Student: Which surface of the target, a thioesterase from Spirochaetota, does this minibinder cover?

Tutor: An exposed strand edge and the helix beside it. The binder lays a strand along that edge and a helix against the neighbouring surface. Every structure and outcome here is computed, not measured.

Student: The target sequence is MKKIKTEIRVRFGECDYYQHVNNTVYMTYINIGLSDYLRSIWKDLKNLPYQIHIVHVGIDFKASATFDDTLIVETWVSKVGESSIHFQHTISNKETGVMIVEAKKICVLLDTKTGIKISVPEELRKEAA

The starting binder is MLSFLEDFLEYFAKEVERYMQQLEPGESIEFLADDGIRFIVRVDDKGNKSVEITNLPDDLLDD

Predicted starting complex, target first:
Amino acid sequence: MKKIKTEIRVRFGECDYYQHVNNTVYMTYINIGLSDYLRSIWKDLKNLPYQIHIVHVGIDFKASATFDDTLIVETWVSKVGESSIHFQHTISNKETGVMIVEAKKICVLLDTKTGIKISVPEELRKEAA
Amino acid sequence: MLSFLEDFLEYFAKEVERYMQQLEPGESIEFLADDGIRFIVRVDDKGNKSVEITNLPDDLLDD
């Protein structure tokens, strides 16, 4: 099972007055991880024949991150259905190893020209181990 | 060509955060936003918080 790691340094503007990362910002970190995963498969994400739509997101908040933390986002495919792709994500503190977030995303692919849902292409189907 | 629910979450981030702070352990709330997007905010019996966001009817998933 291929896991893609994305390193993120928490920025000052991503935190509240108490120096904790706003919970919605973790969504952005996860999407950066997803983009990095997809980049490992496709060279040009802007000109794919597919639209990748996230249709479900689940996020479990286990701990907080603070400014100046270095985070590791891990992304992998946990399941491939007929027309859906299930991604798993974790966010952990690089230095302490503390688990901060566990998340999942379910995506469907649409044909760019027609907007019709399509079967998962072979290059993504192979990602499920 | 990625579609991200976080754009929609940005409109409701304050409300989601408020619910996560207000719910007691074991409670959850579900609300329907514009365009049929559903939010579920939960606090489990141990106080762990979670958010689920669904953009499509359940029958579009092949599970």

The first trial changes the binder's Leu5 to Val and Val51 to Leu. Does it hold on any differently?

Tutor: Yes, it is predicted to hold on better. Leu5, in the helix, only grazed the target; Val5 lies against target Ile54, Val55 and His56 and makes a backbone hydrogen bond to Ile54. The smaller side chain may let the backbones approach. Leu51, in the strand, keeps its backbone bond to target Ile59 but loses contact with Phe61. Both replacements enter the working design, with credit unassigned.

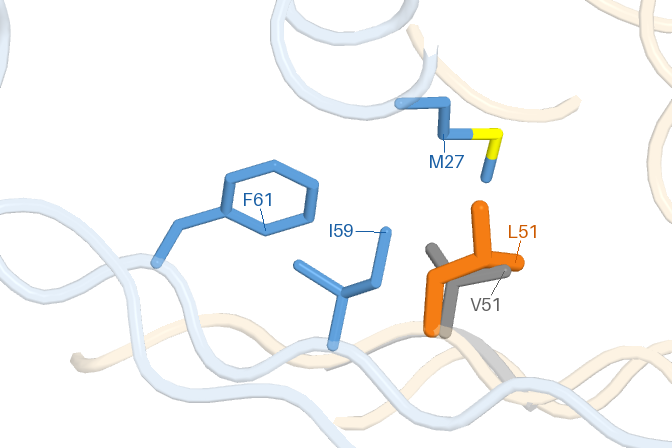
Val51 to Leu near target Met27, Ile59 and Phe61, with the old side chain gray, the new one orange and target residues blue. Only one of the repeated predictions is pictured each time, with dashes for its possible hydrogen bonds; the description keeps to bonds found in a majority of the models.

Student: Is binding diminished with Leu9 to Phe and Ile53 to Leu?

Tutor: No, predicted binding is about the same. In the helix, Phe9 adds target Met27 to the Thr24 contact that leucine had. In the strand, Leu53 keeps the backbone bond to target Val57 but stops packing against it. Gain and loss may cancel, and neither replacement is kept.

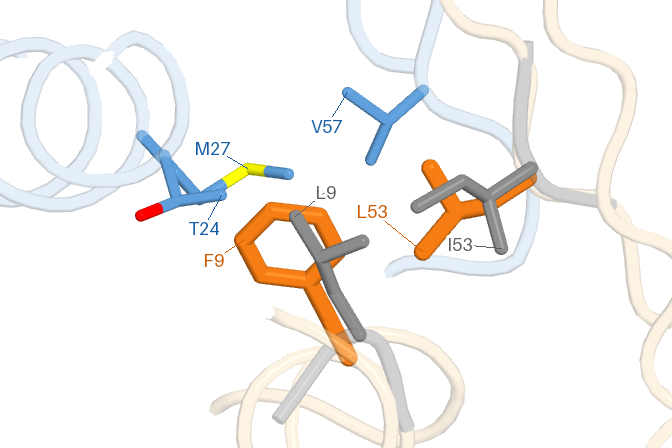
Ile53 to Leu and Leu9 to Phe, with target Thr24, Met27 and Val57.

Student: Which way does affinity move with Glu17 to Arg and Pro57 to Leu?

Tutor: Predicted affinity stays put, as does the working design. The helix loses Glu17's hydrogen bond to target Asn23, and arginine finds no lasting partner. Binder position 57, in a loop, has no stable contact either way. That hydrogen bond seems dispensable here.

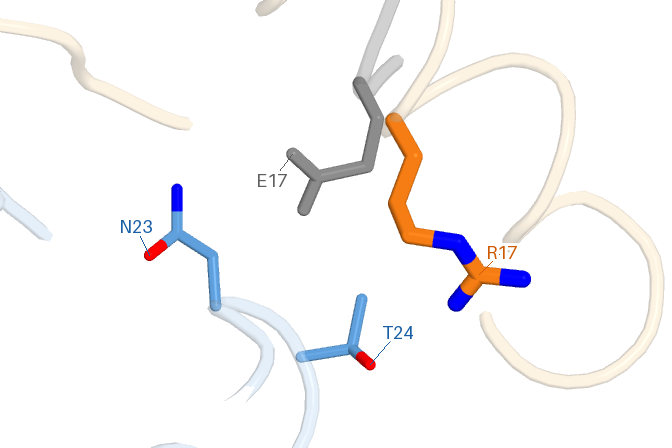
Glu17 to Arg, with target Asn23 and Thr24.

Student: How would you rate Met20 to Lys with Asn55 to Gln?

Tutor: Most likely harmful, by the prediction. Met20, in the helix, rested on target Asn23 and Phe61, which lysine hardly reaches; a charged tip probably suits that aromatic patch poorly. Gln55, in a loop, adds a hydrogen bond to target His53, but the binder's Val5 loses its backbone bond.

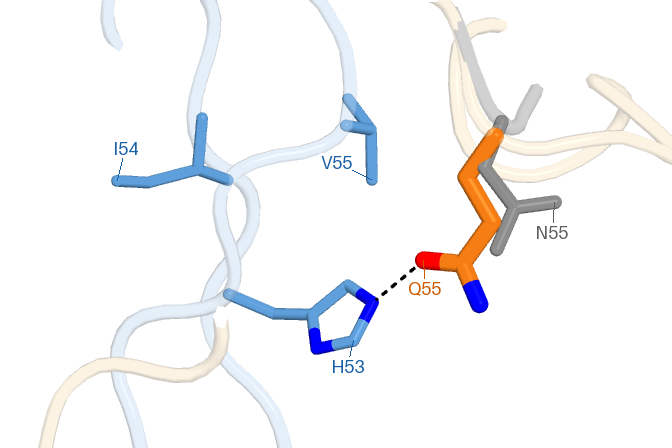
Asn55 to Gln, with target His53, Ile54 and Val55.

Student: Is Leu9 to Phe with Glu52 to Arg better, worse or the same as the working design?

Tutor: Better in the prediction, and both are carried forward. Phe9 again spans target Thr24 and Met27. On the strand, Glu52 touched target His56; Arg52 instead lies over Gly58, hydrogen-bonds to the Ile59 backbone and forms a salt bridge with Asp60. Reversing the charge plausibly suits that acidic neighbour, though Phe9 may contribute too.

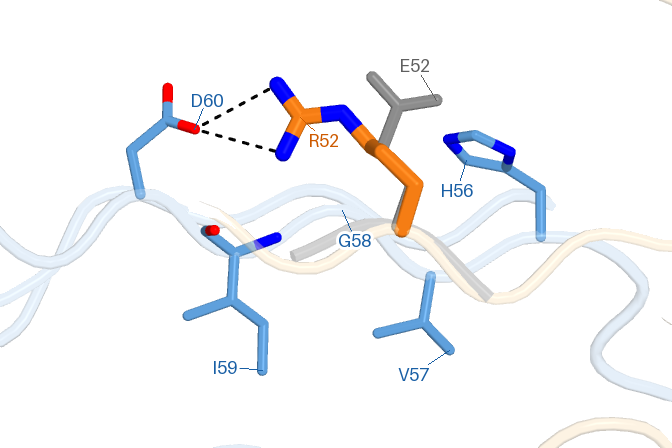
Glu52 to Arg, with the target strand from His56 to Asp60.

Student: With Ser50 to Thr and Ile53 to Leu, does the hold change?

Tutor: Yes, the modelled hold weakens. Thr50 touches target Asp60 as serine did, and Leu53 keeps its strand pairing while adding contact with target Met27. These contacts don't explain the decline.

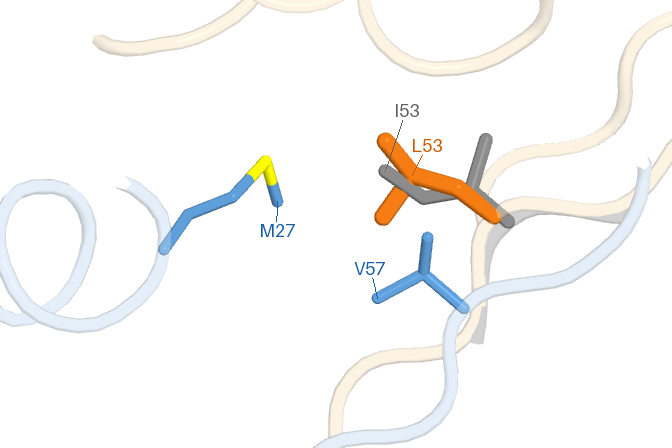
Ile53 to Leu, with target Met27 and Val57.

Student: Do Asn48 to Glu and Ile53 to Leu diminish binding?

Tutor: No, it is expected to be undiminished. Asn48, on the strand, only brushed target Phe61, whereas Glu48 forms a salt bridge with target Lys62. Leu53 again reaches target Met27. The new contacts bring no net gain, so the working design stands.

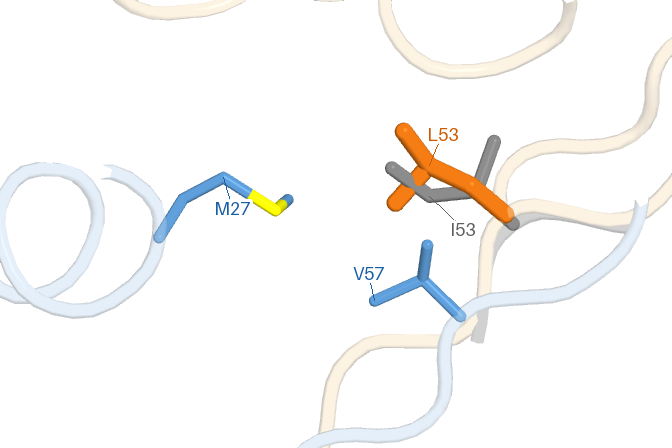
Ile53 to Leu beside target Met27 and Val57.

Student: Where does affinity go with Leu51 to Met and Asp62 to Pro?

Tutor: Downward, as computed. Met51 keeps the backbone bond to target Ile59 and adds packing there. In the tail, Pro62 meets target Ile106 where aspartate made only glancing contacts, while the binder's Leu61 leaves target His56. Proline may constrain the tail awkwardly, but either replacement could be responsible.

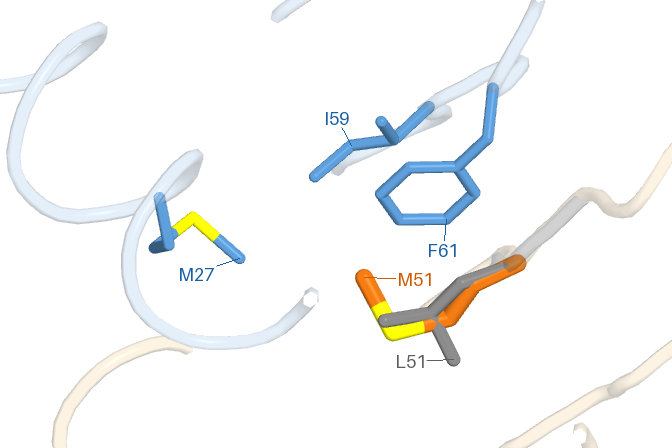
Leu51 to Met, with target Met27, Ile59 and Phe61.

Student: What is your rating of Ser3 to Thr with Glu6 to Lys?

Tutor: Probably harmful to predicted binding. Position 3, just before the helix, makes little contact either way. Glu6 lay against target Met27 and Val57, hydrogen-bonded to Asn31 and formed a salt bridge with Lys105. Lys6 merely skims Asn31. Putting a positive charge near the target's lysine is the likely problem.

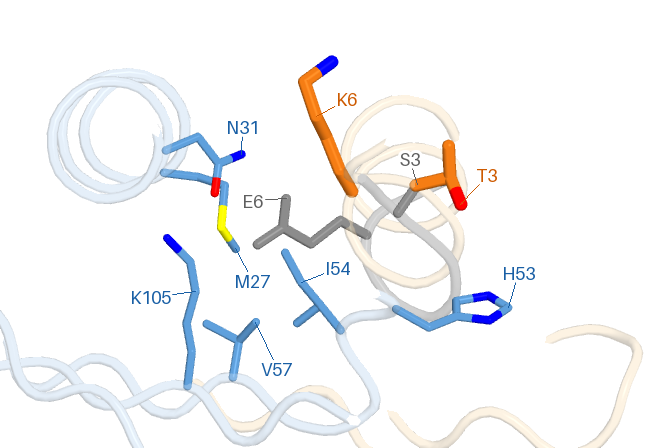
Glu6 to Lys and Ser3 to Thr, with target Met27, Asn31, His53, Ile54, Val57 and Lys105.

Student: Are Leu2 to Glu and Ile53 to Leu better, worse or the same?

Tutor: Worse, the prediction says. Near the binder's start, Leu2 packed against target Ile52. Glu2 trades that for a backbone bond to the same residue and a hydrogen bond to target His53, while Leu53 retains its strand pairing. Polar bonds may not repay the lost hydrophobic contact, though Leu53 could share the blame.

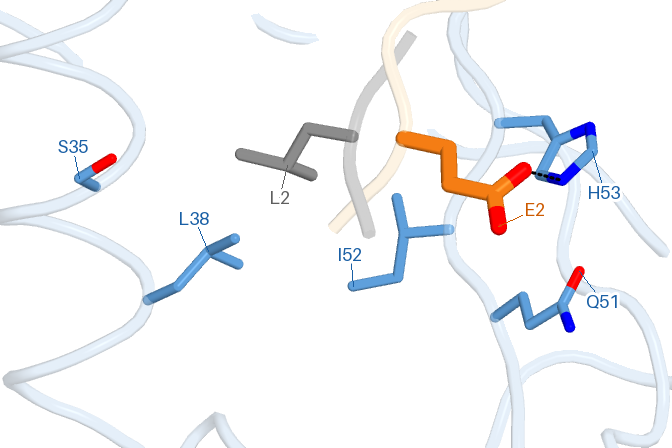
Leu2 to Glu, with target Leu38, Ile52 and His53.

Student: Does the binder hold differently with Leu51 to Gln and Asp62 to His?

Tutor: Yes, it is predicted to lose much of its hold. Gln51 keeps the backbone bond and even adds contact with target Ile59 and Phe61, but burying a polar amide among hydrophobic side chains is probably costly. His62 loses the tail aspartate's faint contacts, and its share is unknown.

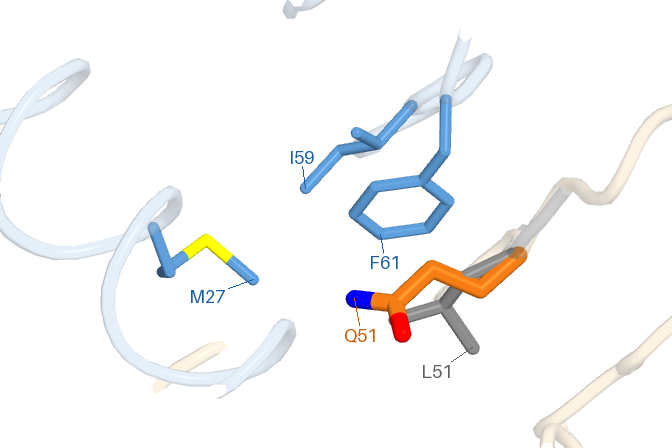
Leu51 to Gln, with target Met27, Ile59 and Phe61.

Student: Is binding reduced by Ile53 to Leu with Leu56 to Ile?

Tutor: Yes, modelled binding is reduced. Leu53 adds target Met27, but in the loop after the strand, Ile56 loses leucine's contacts with target Val55 and His56. Branching next to the backbone may fit this spot poorly.

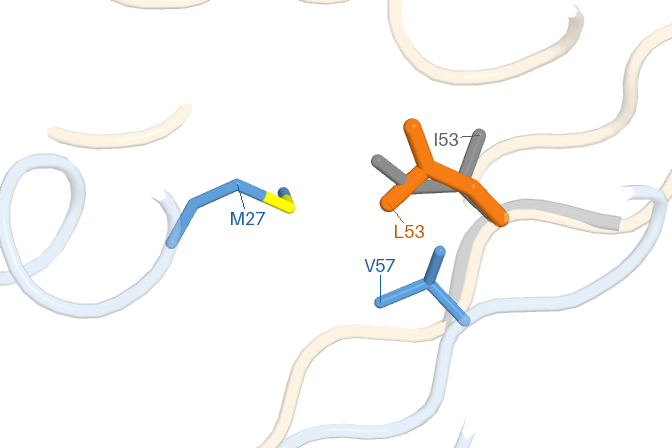
Ile53 to Leu near target Met27 and Val57.

Student: In which direction do Ala13 to Val and Arg52 to Glu move affinity?

Tutor: Downward in the prediction. Val13, in the helix, touches target Thr24 just as alanine did. Glu52 returns to target His56, giving up arginine's contacts with Gly58, Ile59 and Asp60. That supports a role for the salt bridge, although Val13 prevents a clean comparison.

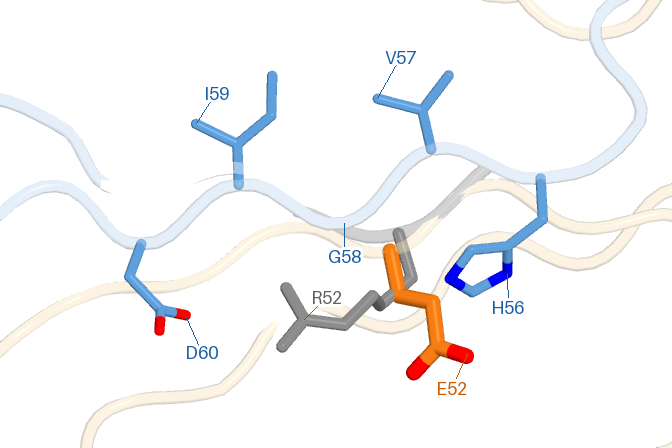
Arg52 to Glu, with the target strand from His56 to Asp60.

Student: How do Ser3 to Gly and Ile53 to Phe rate?

Tutor: Very harmful, going by the prediction. Gly3 makes as little contact as serine. Phe53 gains packing against target Met27 and Val57, but the binder's Val5 loses its backbone bond and Glu6 leaves target Val57. The ring may wedge the helix away, or glycine may loosen its start.

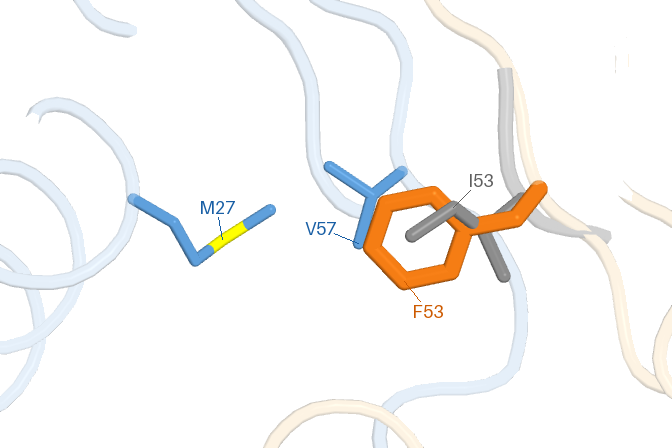
Ile53 to Phe, with target Met27 and Val57.

Student: Would Glu17 to Pro with Arg52 to Ala be better, worse or the same?

Tutor: Far worse, as modelled. Pro17 loses the bond to target Asn23, and Ala52 is too short to reach target Asp60. Since Arg17 shed that same Asn23 bond without apparent cost, the likelier causes are proline distorting the helix and the loss of Arg52's contacts.

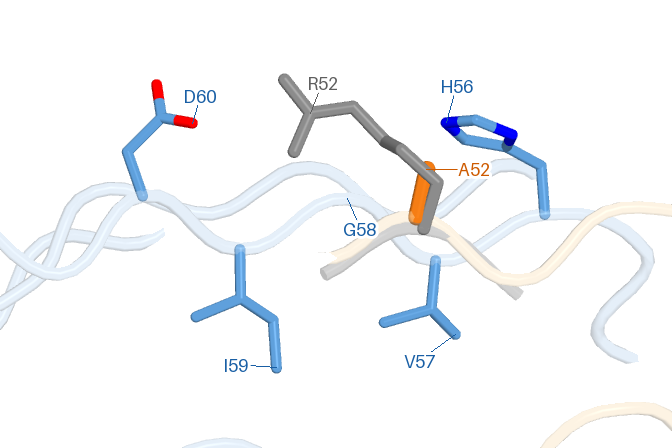
Arg52 to Ala, with the target strand from His56 to Asp60.

Student: Do Met20 to Leu and Leu61 to Arg change the hold?

Tutor: Yes, the predicted hold improves, and both join the working design. Leu20 keeps methionine's contacts with target Asn23 and Phe61, and nearby the binder's Val16 and Glu17 gain contacts with target Thr24 and Asn22. Arg61 still touches target His56 and adds a hydrogen bond to Lys104 involving the backbone. Either a snugger helix or a better anchored tail could account for it.

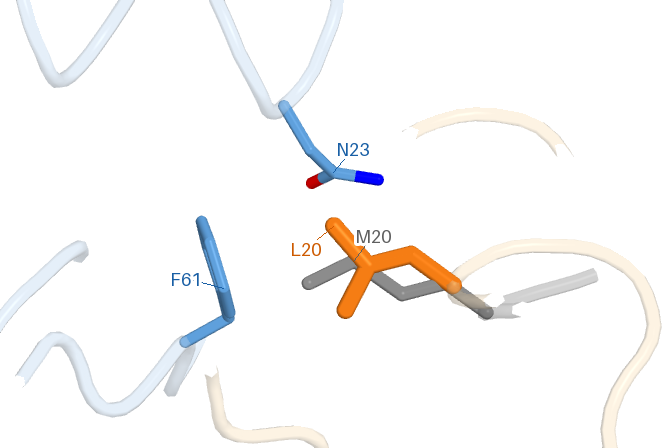
Met20 to Leu, with target Asn23 and Phe61.

Student: Is binding diminished with Glu24 to Lys and Ile53 to Leu?

Tutor: Yes, in the prediction. Binder position 24, in a loop, has no lasting contact before or after. Leu53 reaches target Met27, but the binder's Leu2, Phe4 and Arg61 each lose a contact, suggesting a shifted fit.

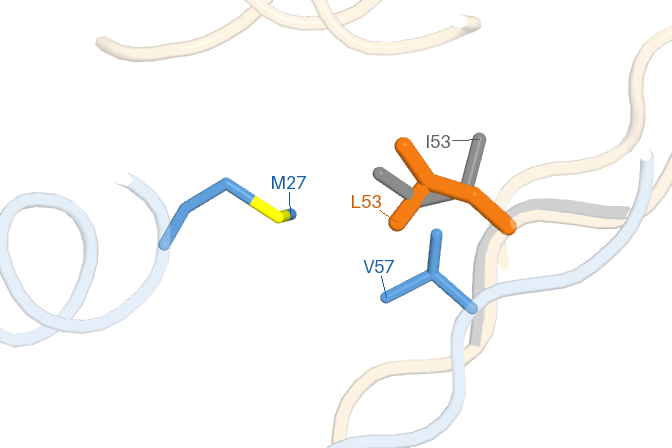
Ile53 to Leu, shown with target Met27 and Val57.

Student: Which way does affinity go with Ser50 to Thr and Asp62 to Pro?

Tutor: Computed affinity falls. Thr50 keeps the contact with target Asp60, and Pro62, like aspartate, only skims the surface. Elsewhere the binder's Ser3 gains bonds, while Phe4 loses packing and Val5 its backbone bond. The cause of that rearrangement is unclear.

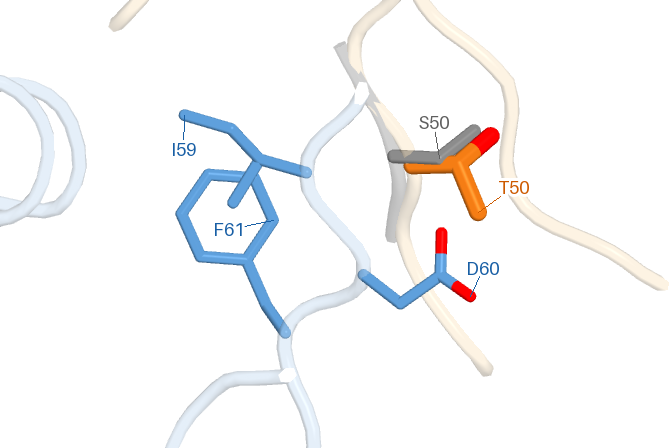
Ser50 to Thr, with target Ile59, Asp60 and Phe61.

Student: How would you rate Gln21 to Asp with Asp62 to Pro?

Tutor: Likely harmful, as predicted. Position 21, in the helix, goes from brushing target Asp16 to brushing Asn23. Pro62 settles on target Ile106 and the tail finds new partners, but the binder's Thr54 and Leu56 lose packing against target His56. The tail may be rearranging at the strand's expense.

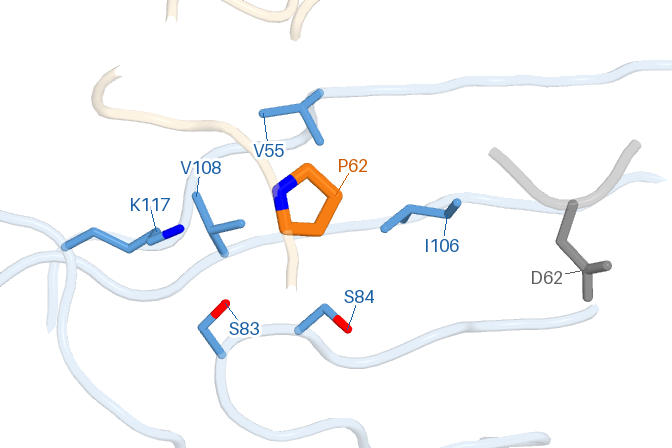
Asp62 to Pro, with the old binder laid onto the new pose, near target Val55, Ile106, Val108 and Lys117.

Student: Which design comes out best overall?

Tutor: The one combining Leu5 to Val, Leu9 to Phe, Met20 to Leu, Val51 to Leu, Glu52 to Arg and Leu61 to Arg. It is predicted to bind far better than the start, with a confidently modelled interface.

Its sequence is MLSFVEDFFEYFAKEVERYLQQLEPGESIEFLADDGIRFIVRVDDKGNKSLRITNLPDDLRDD

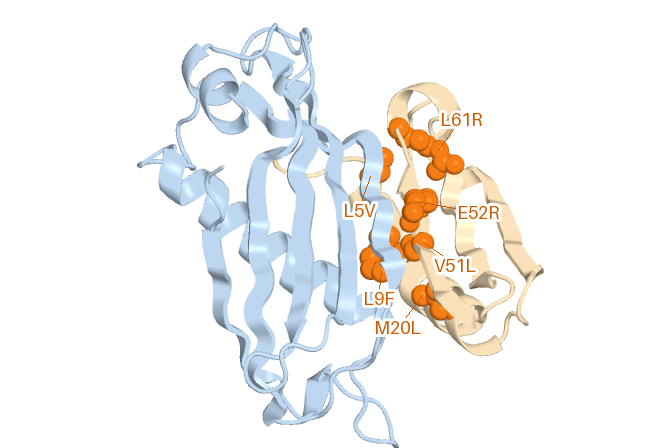
The whole final complex, with the target pale blue, the binder pale orange and side chains that differ from the start as orange spheres.

Student: So what does this target want from a binder?

Tutor: The predictions favor backbone pairing along target Val55 to Phe61, supplied by binder positions 49, 51, 53 and 55, with Val5 bonding to target Ile54. They favor hydrophobic side chains around that pairing: binder Leu2 at target Ile52, Phe9 at Thr24 and Met27, Leu20 and Leu51 at Phe61, and Leu56 at Val55. They also favor complementary charges, with binder Glu6 facing target Lys105 and Arg52 facing Asp60, and the best design has Arg61 in its tail.

Replacements always came in pairs, so individual lessons are inferences. The predictions argue against reversing the charges at binder positions 6 and 52, polar side chains at 2, 20 or 51, and proline at 17 or 62. Isoleucine looks safest at 53, where leucine never featured in an improvement and phenylalanine accompanied a large drop. Extra contacts alone are a poor guide, since several variants gained them and still fared worse.